# Fitting a minibinder to an SRPBCC domain, side chain by side chain

A tyrosine sits on a helix of the target, a bacterial SRPBCC domain-containing protein, offering a partner both an aromatic face and a hydroxyl group. Nearby runs a strand that mixes hydrophobic and charged side chains.

The target's sequence: MVDVTTSVARLPNQANRPDRCPPRKCCGTSRKPGSRLSPDCKLMISREFIIRTNPVDINASNEVVWTVLTDIEKYGEWNPFTSKIRTDFAIGSPVNLLVRMGPIKFGITERLCAFENPCLIAWEKRFGAHWLLFAKREQHLEHVDNTSCRYYNIDKLTGLLAPIVYCCFAGYMRRGFNDVAKGLKMQAEAI

The starting design, an 87-residue minibinder: GDDLDDDDLSEEEKAALLKLQDKYGDVIAKLAKKAAKKAEKKAAKAAEEDPELGEAGSMEVDPPKNPTMRKMVKFQANLLLVLNYLN

Computed backbone of the complex, before any changes:
Amino acid sequence: MVDVTTSVARLPNQANRPDRCPPRKCCGTSRKPGSRLSPDCKLMISREFIIRTNPVDINASNEVVWTVLTDIEKYGEWNPFTSKIRTDFAIGSPVNLLVRMGPIKFGITERLCAFENPCLIAWEKRFGAHWLLFAKREQHLEHVDNTSCRYYNIDKLTGLLAPIVYCCFAGYMRRGFNDVAKGLKMQAEAI
Amino acid sequence: GDDLDDDDLSEEEKAALLKLQDKYGDVIAKLAKKAAKKAEKKAAKAAEEDPELGEAGSMEVDPPKNPTMRKMVKFQANLLLVLNYLN
């Protein structure tokens, strides 16, 4: 597992509230060491902030579109949100990304958490701790028929910082993810 | 056209962002200064391994001309630096 030094391009999360709170005996008892989080804090940490694109129909098969999604050398030709990507596409390995959010361009490293050819690629990032900020991005290809498929993107943010991060960046992310869908469609259909 | 201004952020989202900037802007800026020093060291290490990524480890901002938008973008950039500092 590689250090995931990454900013906010990605979402979503599992409602994972591990015992990151003090060991084990949290909950129920008085204000004792076992339970540091109030019920309101636990509810806020588990809330998901979701950025979802409208599905885009692509007149190319899943496998043609998958080829575009996995041809990392050509990302700059069609992907205005991620102009560079480096990864070996192994589960748990780093995904290094150069991302543009509106007027801001920055490098980010995430972890690949799903790679299901030709249907799903996902990567995620924990910022400090899962309860603080966790982001997971899933790119889905749904089969329609032998010559067409449907693409959509889901990003989820969870953790204490998720509302602030969503407020700051969701607009840029929506536009960026829609631009990705358009670029992917154009690139795949040109093959 | 009129559609361009609504594609990224709604007026409600801009207002919420300005409130966050007013409340947290100074704290985030101080933390971002710290994070920027760490990012500089990290970019130097990355350049030894992959010169292209070494410079990509830094952040580039194309500041908007509108002063209000410039402040919002500065806050957003500072927040990204702080988040990157967390890991």
């Amino acid at each position: 597992m590689v250090d995931v030094t990454t900013s906010v391009a990605r979402l979503p999360n599992q409602a994972n509230r591990p015992d990151r709170c003090p060991p084990r005996k949290c909950c129920g008892t008085s204000r004792k060491p076992g339970s540091r989080l109030s019920p309101d804090c636990k509810l806020m940490i588990s809330r998901e902030f979701i950025i979802r694109t409208n599905p885009v129909d692509i007149n190319a098969s899943n496998e043609v579109v998958w080829t575009v999604l996995t041809d990392i050398e050509k990302y700059g030709e069609w992907n205005p949100f991620t102009s560079k990507i480096r990864t070996d596409f192994a589960i748990g390995s780093p995904v290094n990304l150069l991302v543009r959010m509106g007027p801001i361009k920055f490098g980010i490293t995430e972890r690949l958490c799903a790679f299901e050819n030709p249907c799903l690629i996902a990567w995620e990032k924990r910022f400090g701790a899962h309860w603080l900020l966790f982001a997971k991005r899933e790119q889905h290809l749904e089969h329609v028929d032998n010559t067409s498929c449907r693409y959509y993107n889901i990003d989820k943010l969870t953790g204490l910082l998720a509302p602030i991060v969503y407020c700051c960046f969701a607009g840029y992310m929506r536009r960026g993810f829609n631009d990705v869908a358009k670029g992917l469609k154009m690139q795949a259909e040109a093959i | 056209g009129d559609d361009l201004d609504d594609d990224d952020l709604s007026e409600e989202e801009k207002a919420a962002l300005l409130k966050l900037q007013d409340k947290y802007g100074d704290v985030i800026a101080k933390l971002a200064k710290k994070a920027a020093k760490k990012a500089e060291k990290k970019a130097a290490k990355a350049a030894e391994e992959d010169p292209e990524l070494g410079e990509a480890g830094s952040m580039e901002v194309d500041p908007p001309k509108n002063p209000t938008m410039r402040k919002m973008v500065k806050f957003q950039a500072n927040l990204l630096l702080v988040l990157n500092y967390l890991n």

All structures and binding outcomes here are computed predictions, not measurements. Each trial alters the incumbent, the best design so far, and its substitutions carry forward only if the variant ranks higher.

## Helices 2 and 3 and a nearby loop

Would D50R with N84S strengthen the binder's grip? No, predicted binding stays roughly where it was. Neither binder position, 50 in a loop or 84 in helix 3, touches the target consistently before or after, which may be why even a charge reversal is tolerated. The binder's L86 gains a backbone hydrogen bond with target G128, to no evident benefit.

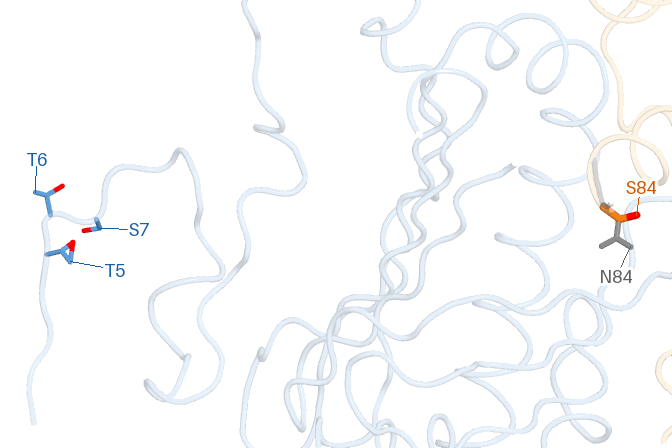
N84S near target T5, T6 and S7, with the old side chain in gray, the new one in orange and target residues in blue. The close-ups each come from a single predicted structure, whose polar contacts are dashed; the description keeps to bonds found in a majority of the models.

Is Q76F harmful or helpful? Very harmful, the prediction suggests. From helix 3, the binder's Q76 rests against target F169 and Y172 and hydrogen-bonds to Y172 and the backbone of C168. With phenylalanine, the binder cannot be placed reliably, so there are no new contacts to read. A rigid ring may not fit where a slender, flexible side chain does.

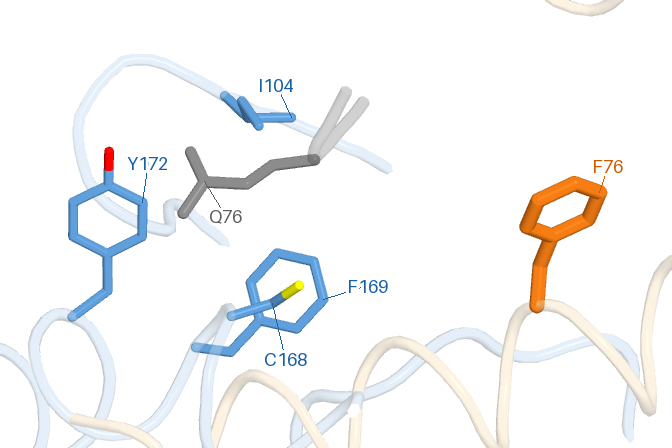
Q76F, laid onto the earlier design's pose, with target I104, C168, F169 and Y172.

Does G57F reduce how well the binder holds on? No, the modelled hold becomes firmer, and this variant is the new incumbent. Neither residue at this helix 2 position makes a lasting target contact, so the effect looks indirect, perhaps from replacing a flexible glycine. Elsewhere, binder E55 meets target K84, binder A77 meets target I104, and binder N84 hydrogen-bonds to the backbone of target G107. The binder's L20 and L79 lose touch with target I164 and C168, respectively.

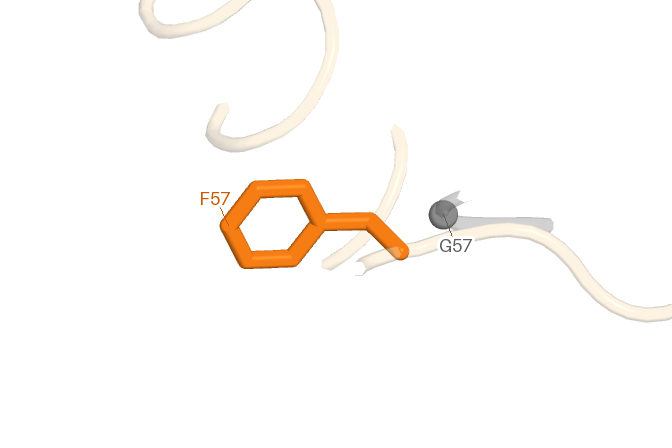
G57F, with no target residue close enough to draw.

Hypothetically, would D50E make this binder worse or better? Worse, by the prediction. In the incumbent, the binder's D50 now forms a salt bridge with target R86. Glutamate keeps the charge but loses the bridge, and the pose shifts, separating binder E55 from target K84. New packing, including binder F57 against target F106, apparently cannot make up for the lost charge pairs.

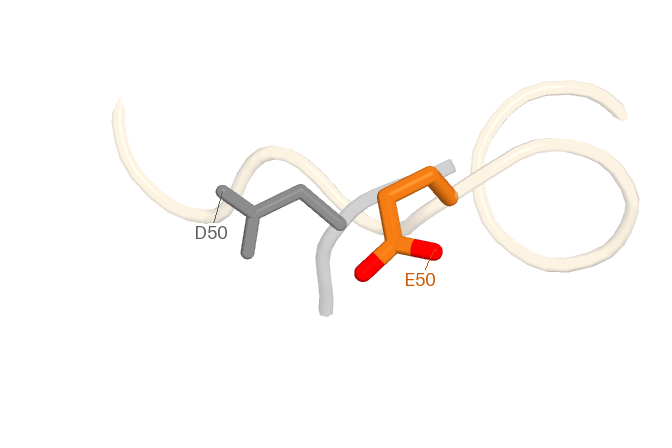
D50E, with the old binder laid onto the new pose and no target residue close enough to draw.

If A77K and L80A were made together, would the binder be stronger or weaker? Far weaker, as computed. In helix 3, A77 touches target I104, while L80 nestles among target I104, F106 and F169. Afterward the lysine finds no steady partner, the alanine reaches only F169, and the pose shifts. Adding charge and removing bulk could each hurt on so greasy a patch, and this trial cannot separate them.

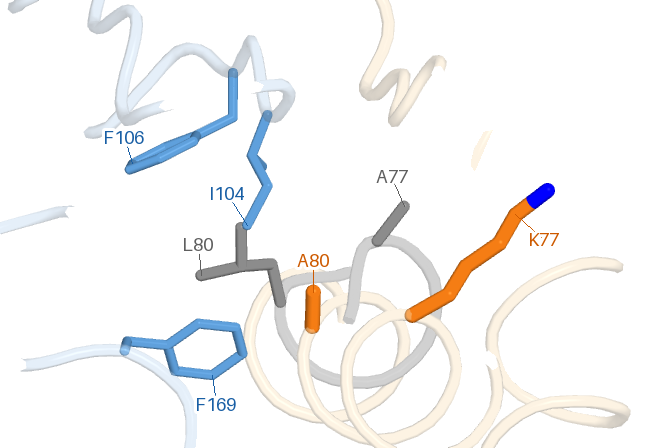
L80A and A77K beside target I104, F106 and F169.

## The N-terminal loop and the paired strands

Would D8S with M59L tighten the grip? No, predicted binding is about the same. In the binder's N-terminal loop, serine still leans on target Y172 but gives up the aspartate's salt bridge with target R175. On the binder's strand, leucine covers target I104 and F106 as methionine does, a plausible exchange between similarly sized hydrophobic groups.

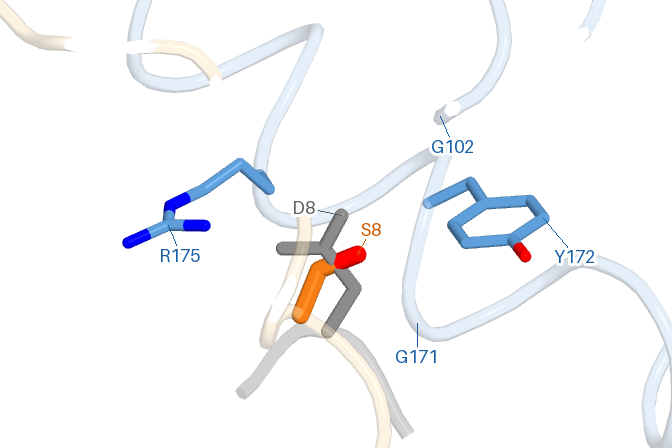
D8S with target G102, G171, Y172 and R175.

Is L4D helpful or harmful? Neither, going by the prediction. The binder's L4, in the same loop, only grazes target P103 and Y172, and aspartate makes no persistent contact, so there seems to be little to lose. The bridge from binder D50 to target R86 also disappears, which suggests that it is not essential by itself.

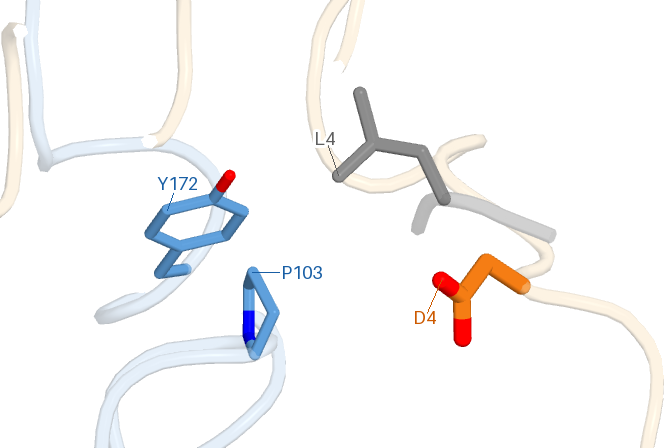
L4D near target P103 and Y172.

Does M59D with D62Y loosen the hold? Yes, the modelled hold is reduced. Aspartate at binder position 59 abandons target I104 and F106, and the neighboring backbone hydrogen bond from binder S58 to target G107 goes too. In the loop just past the strand, Y62 trades a salt bridge with target R100 for packing against it, keeping the backbone bond to target P103. A charge facing hydrophobic residues is the likelier culprit, though both substitutions arrive together.

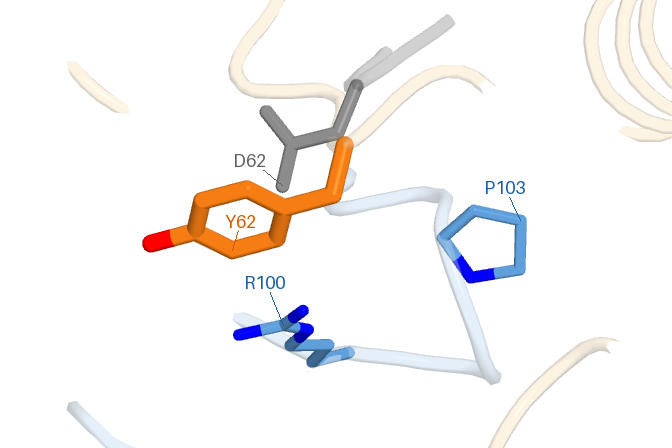
D62Y beside target R100 and P103.

Would S58R with N84V make for a worse binder or a better one? Neither, as computed. On the strand, R58 just brushes target K105 and loses serine's backbone bond to target G107, which binder A56 picks up. In helix 3, valine cannot make asparagine's hydrogen bond to target G107, but it keeps contact with target I108 and adds F106. These trades may cancel out.

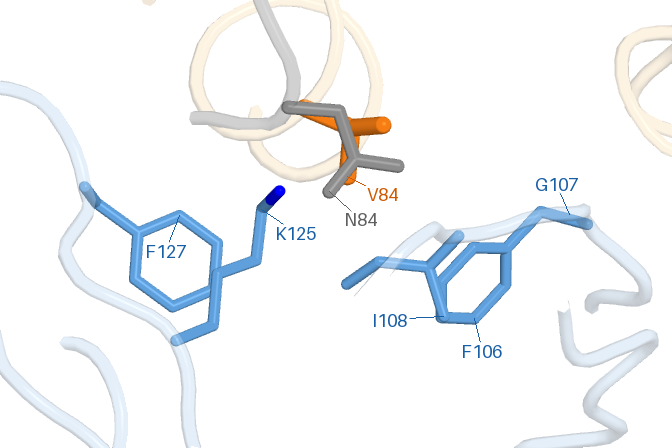
N84V among target F106, G107, I108, K125 and F127.

With V61L and Q76M in place, is the binder stronger or weaker? It is predicted to be comparable. Leucine on the strand meets target I104 as valine does. Methionine in helix 3 still lies against target F169 and Y172, without glutamine's hydrogen bonds. Set beside Q76F, this suggests that a flexible fit matters more at binder position 76 than polarity.

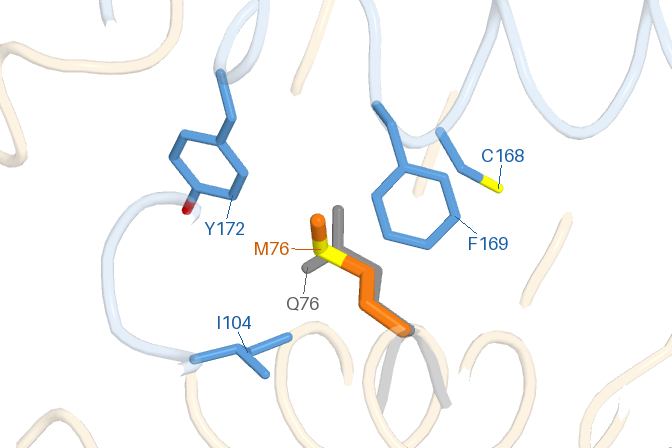
Q76M with target I104, C168, F169 and Y172.

## Along the target's strands

Would D8E with A56F strengthen the grip? Yes, predicted binding improves, and both substitutions join the incumbent. In helix 2, A56 touches only target N96, whereas phenylalanine spreads across target K84, R86, N96 and L97 and makes a backbone hydrogen bond with target I108. The long stems of lysine and arginine make a good bed for an aromatic ring. Meanwhile, binder E8 loses the aspartate's contacts with target Y172 and R175. The contacts point toward F56, but no trial isolates it.

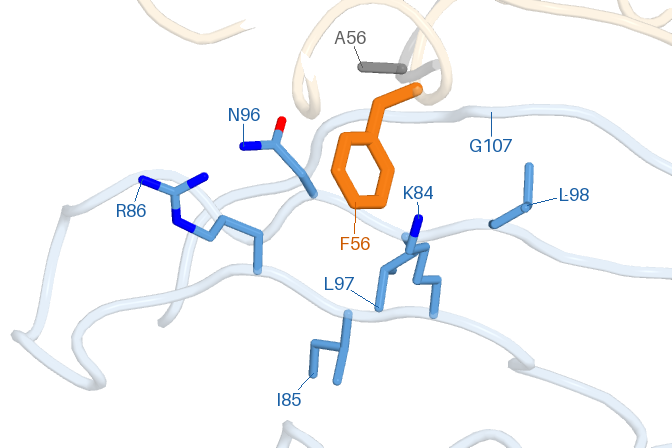
A56F with target K84, R86, N96, L97 and L98.

Is D62Y harmful or helpful on its own? Neither, the prediction indicates. The binder's loop keeps its backbone bond to target P103, and the ring rests on target R100 and P103, while binder V61 slips off target I104. Although the incumbent has changed since the earlier pairing, this adds to the suspicion that M59D accounts for that loss.

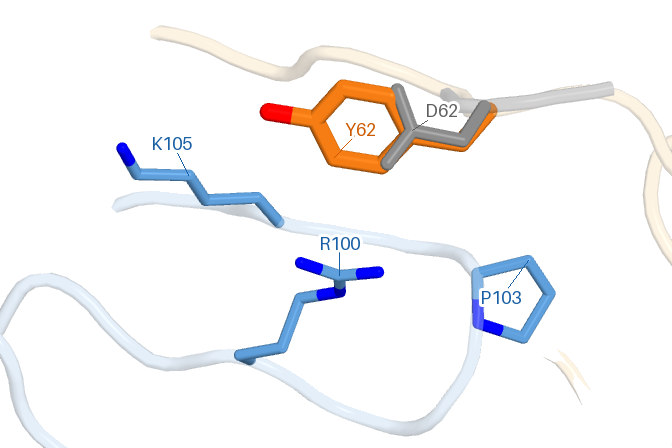
D62Y with target R100, P103 and K105.

Does F56P with N84G reduce the hold? Yes, the computed hold is greatly reduced. Proline in helix 2 loses all of the ring's packing and, lacking an amide hydrogen, is a poor partner for backbone pairing; the bond to target I108 vanishes. Glycine in helix 3 lets go of target G107 and I108. The binder's salt bridges to target K84 and R86 also break. Either substitution could contribute.

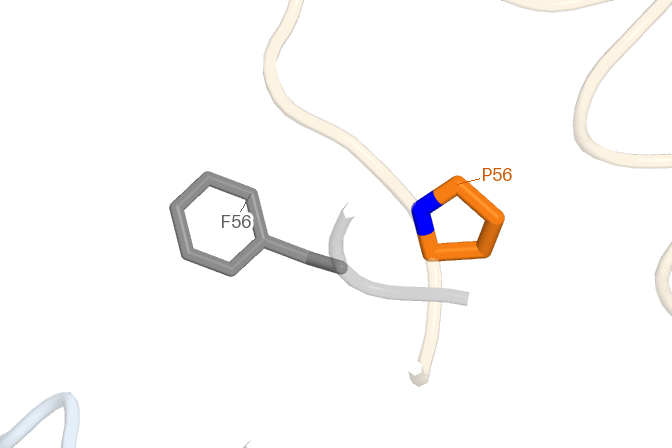
F56P, with the old binder laid onto the new pose and no target residue near enough to draw.

Hypothetically, would D50Q make binding worse or better? Neither, as modelled. The binder's loop swaps a salt bridge with target R86 for a hydrogen bond to the same arginine, so a negative charge seems optional here. Since glutamine is about as long as glutamate, length alone does not explain the D50E result.

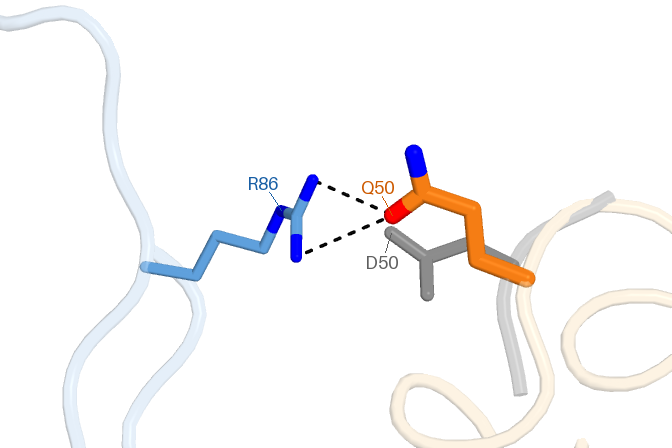
D50Q beside target R86.

## The binder's helices and the loops at either end

If D7E and A29E were made, would the binder be stronger or weaker? Neither, since predicted binding is much as before. The binder's D7, in the N-terminal loop, only skims target R175, and glutamate there has no regular partner. Position 29, in helix 1, has none before or after. The changes appear too peripheral to matter.

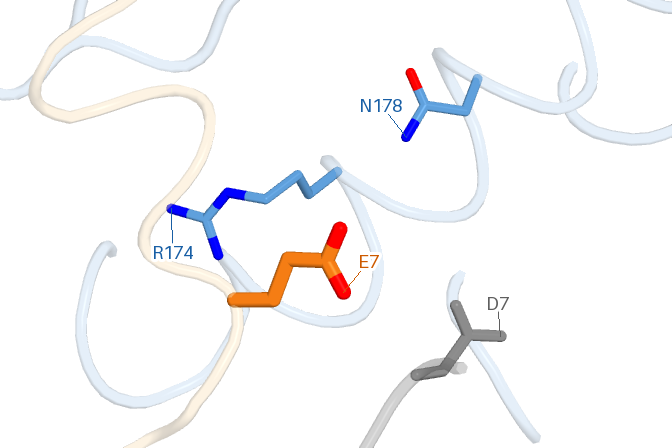
D7E, with the old binder laid onto the new pose, near target R174 and N178.

Would E55Q with L86V improve the grip? No, computed binding stays about level. In helix 2, glutamine remains against target K84 but loses the salt bridge and the contact with target L98. In the C-terminal loop, the smaller valine keeps target F127 and releases G128. The packing that survives seems to be enough.

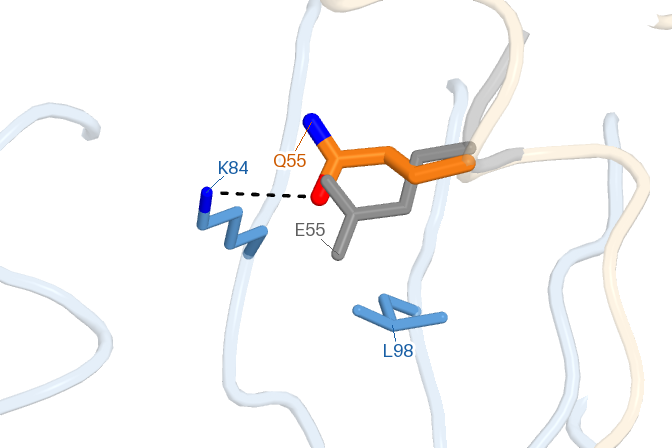
E55Q beside target K84 and L98.

Is L17I with N84L harmful or helpful? Helpful, according to the prediction, and both carry forward. In helix 1, isoleucine keeps leucine's contact with target C168 and adds C167. In helix 3, L84 gives up the hydrogen bond to target G107 and lies against target F106 as well as I108. Binder E8 also engages target G102 and R175, and binder E13 bridges to target R174, while binder L86 loses its contacts. Broader hydrophobic coverage is a plausible reason, but valine at 84 reaches the same partners in a trial with no gain, and neither substitution is tested alone.

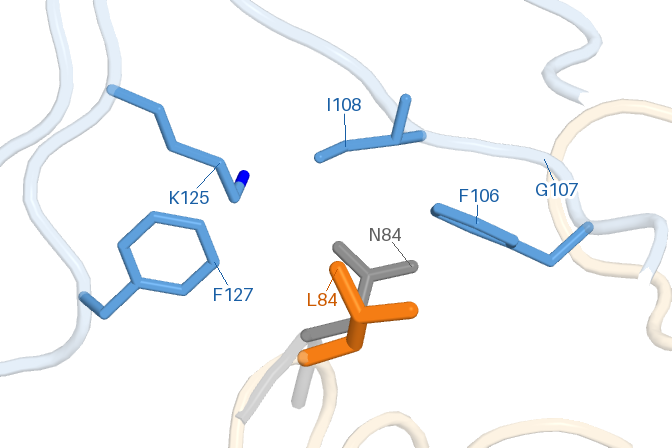
N84L among target F106, G107, I108, K125 and F127.

## The whole interface

The best design overall carries D8E, L17I, A56F, G57F and N84L, and is predicted to bind far better than the start, with a confidently modelled interface.

Its sequence: GDDLDDDELSEEEKAAILKLQDKYGDVIAKLAKKAAKKAEKKAAKAAEEDPELGEFFSMEVDPPKNPTMRKMVKFQANLLLVLLYLN

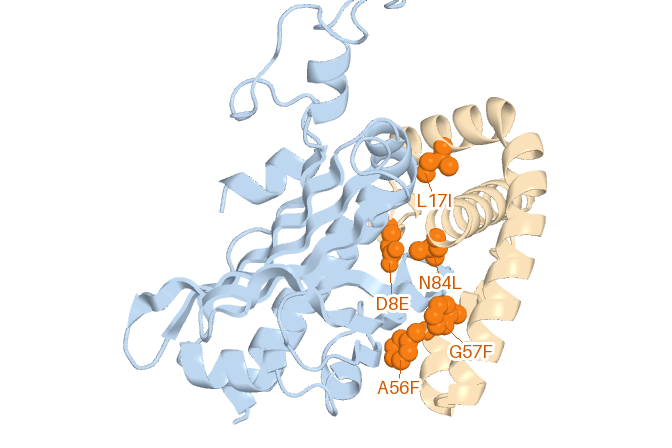
The final complex, with the target in pale blue, the binder in pale orange and side chains that differ from the start as orange spheres.

The predictions favor a binder that pairs its backbone with the target's P103 to I108 stretch, through binder positions 56, 58, 60 and 62. They favor hydrophobic side chains at binder positions 59, 80 and 84 to cover target I104, F106, I108 and F169, and at 17 to meet target C167 and C168. In helix 2, they favor an aromatic ring at 56, lying over target K84 and R86, and phenylalanine over glycine at 57. Against the target's Y172, binder position 76 is best served by something slender and flexible, such as glutamine or methionine.

Individual salt bridges around the rim look negotiable, although glutamate at binder position 50 fares poorly. The other changes to avoid, on these predictions, are phenylalanine at 76, aspartate at 59, lysine at 77 combined with alanine at 80, and proline at 56 combined with glycine at 84.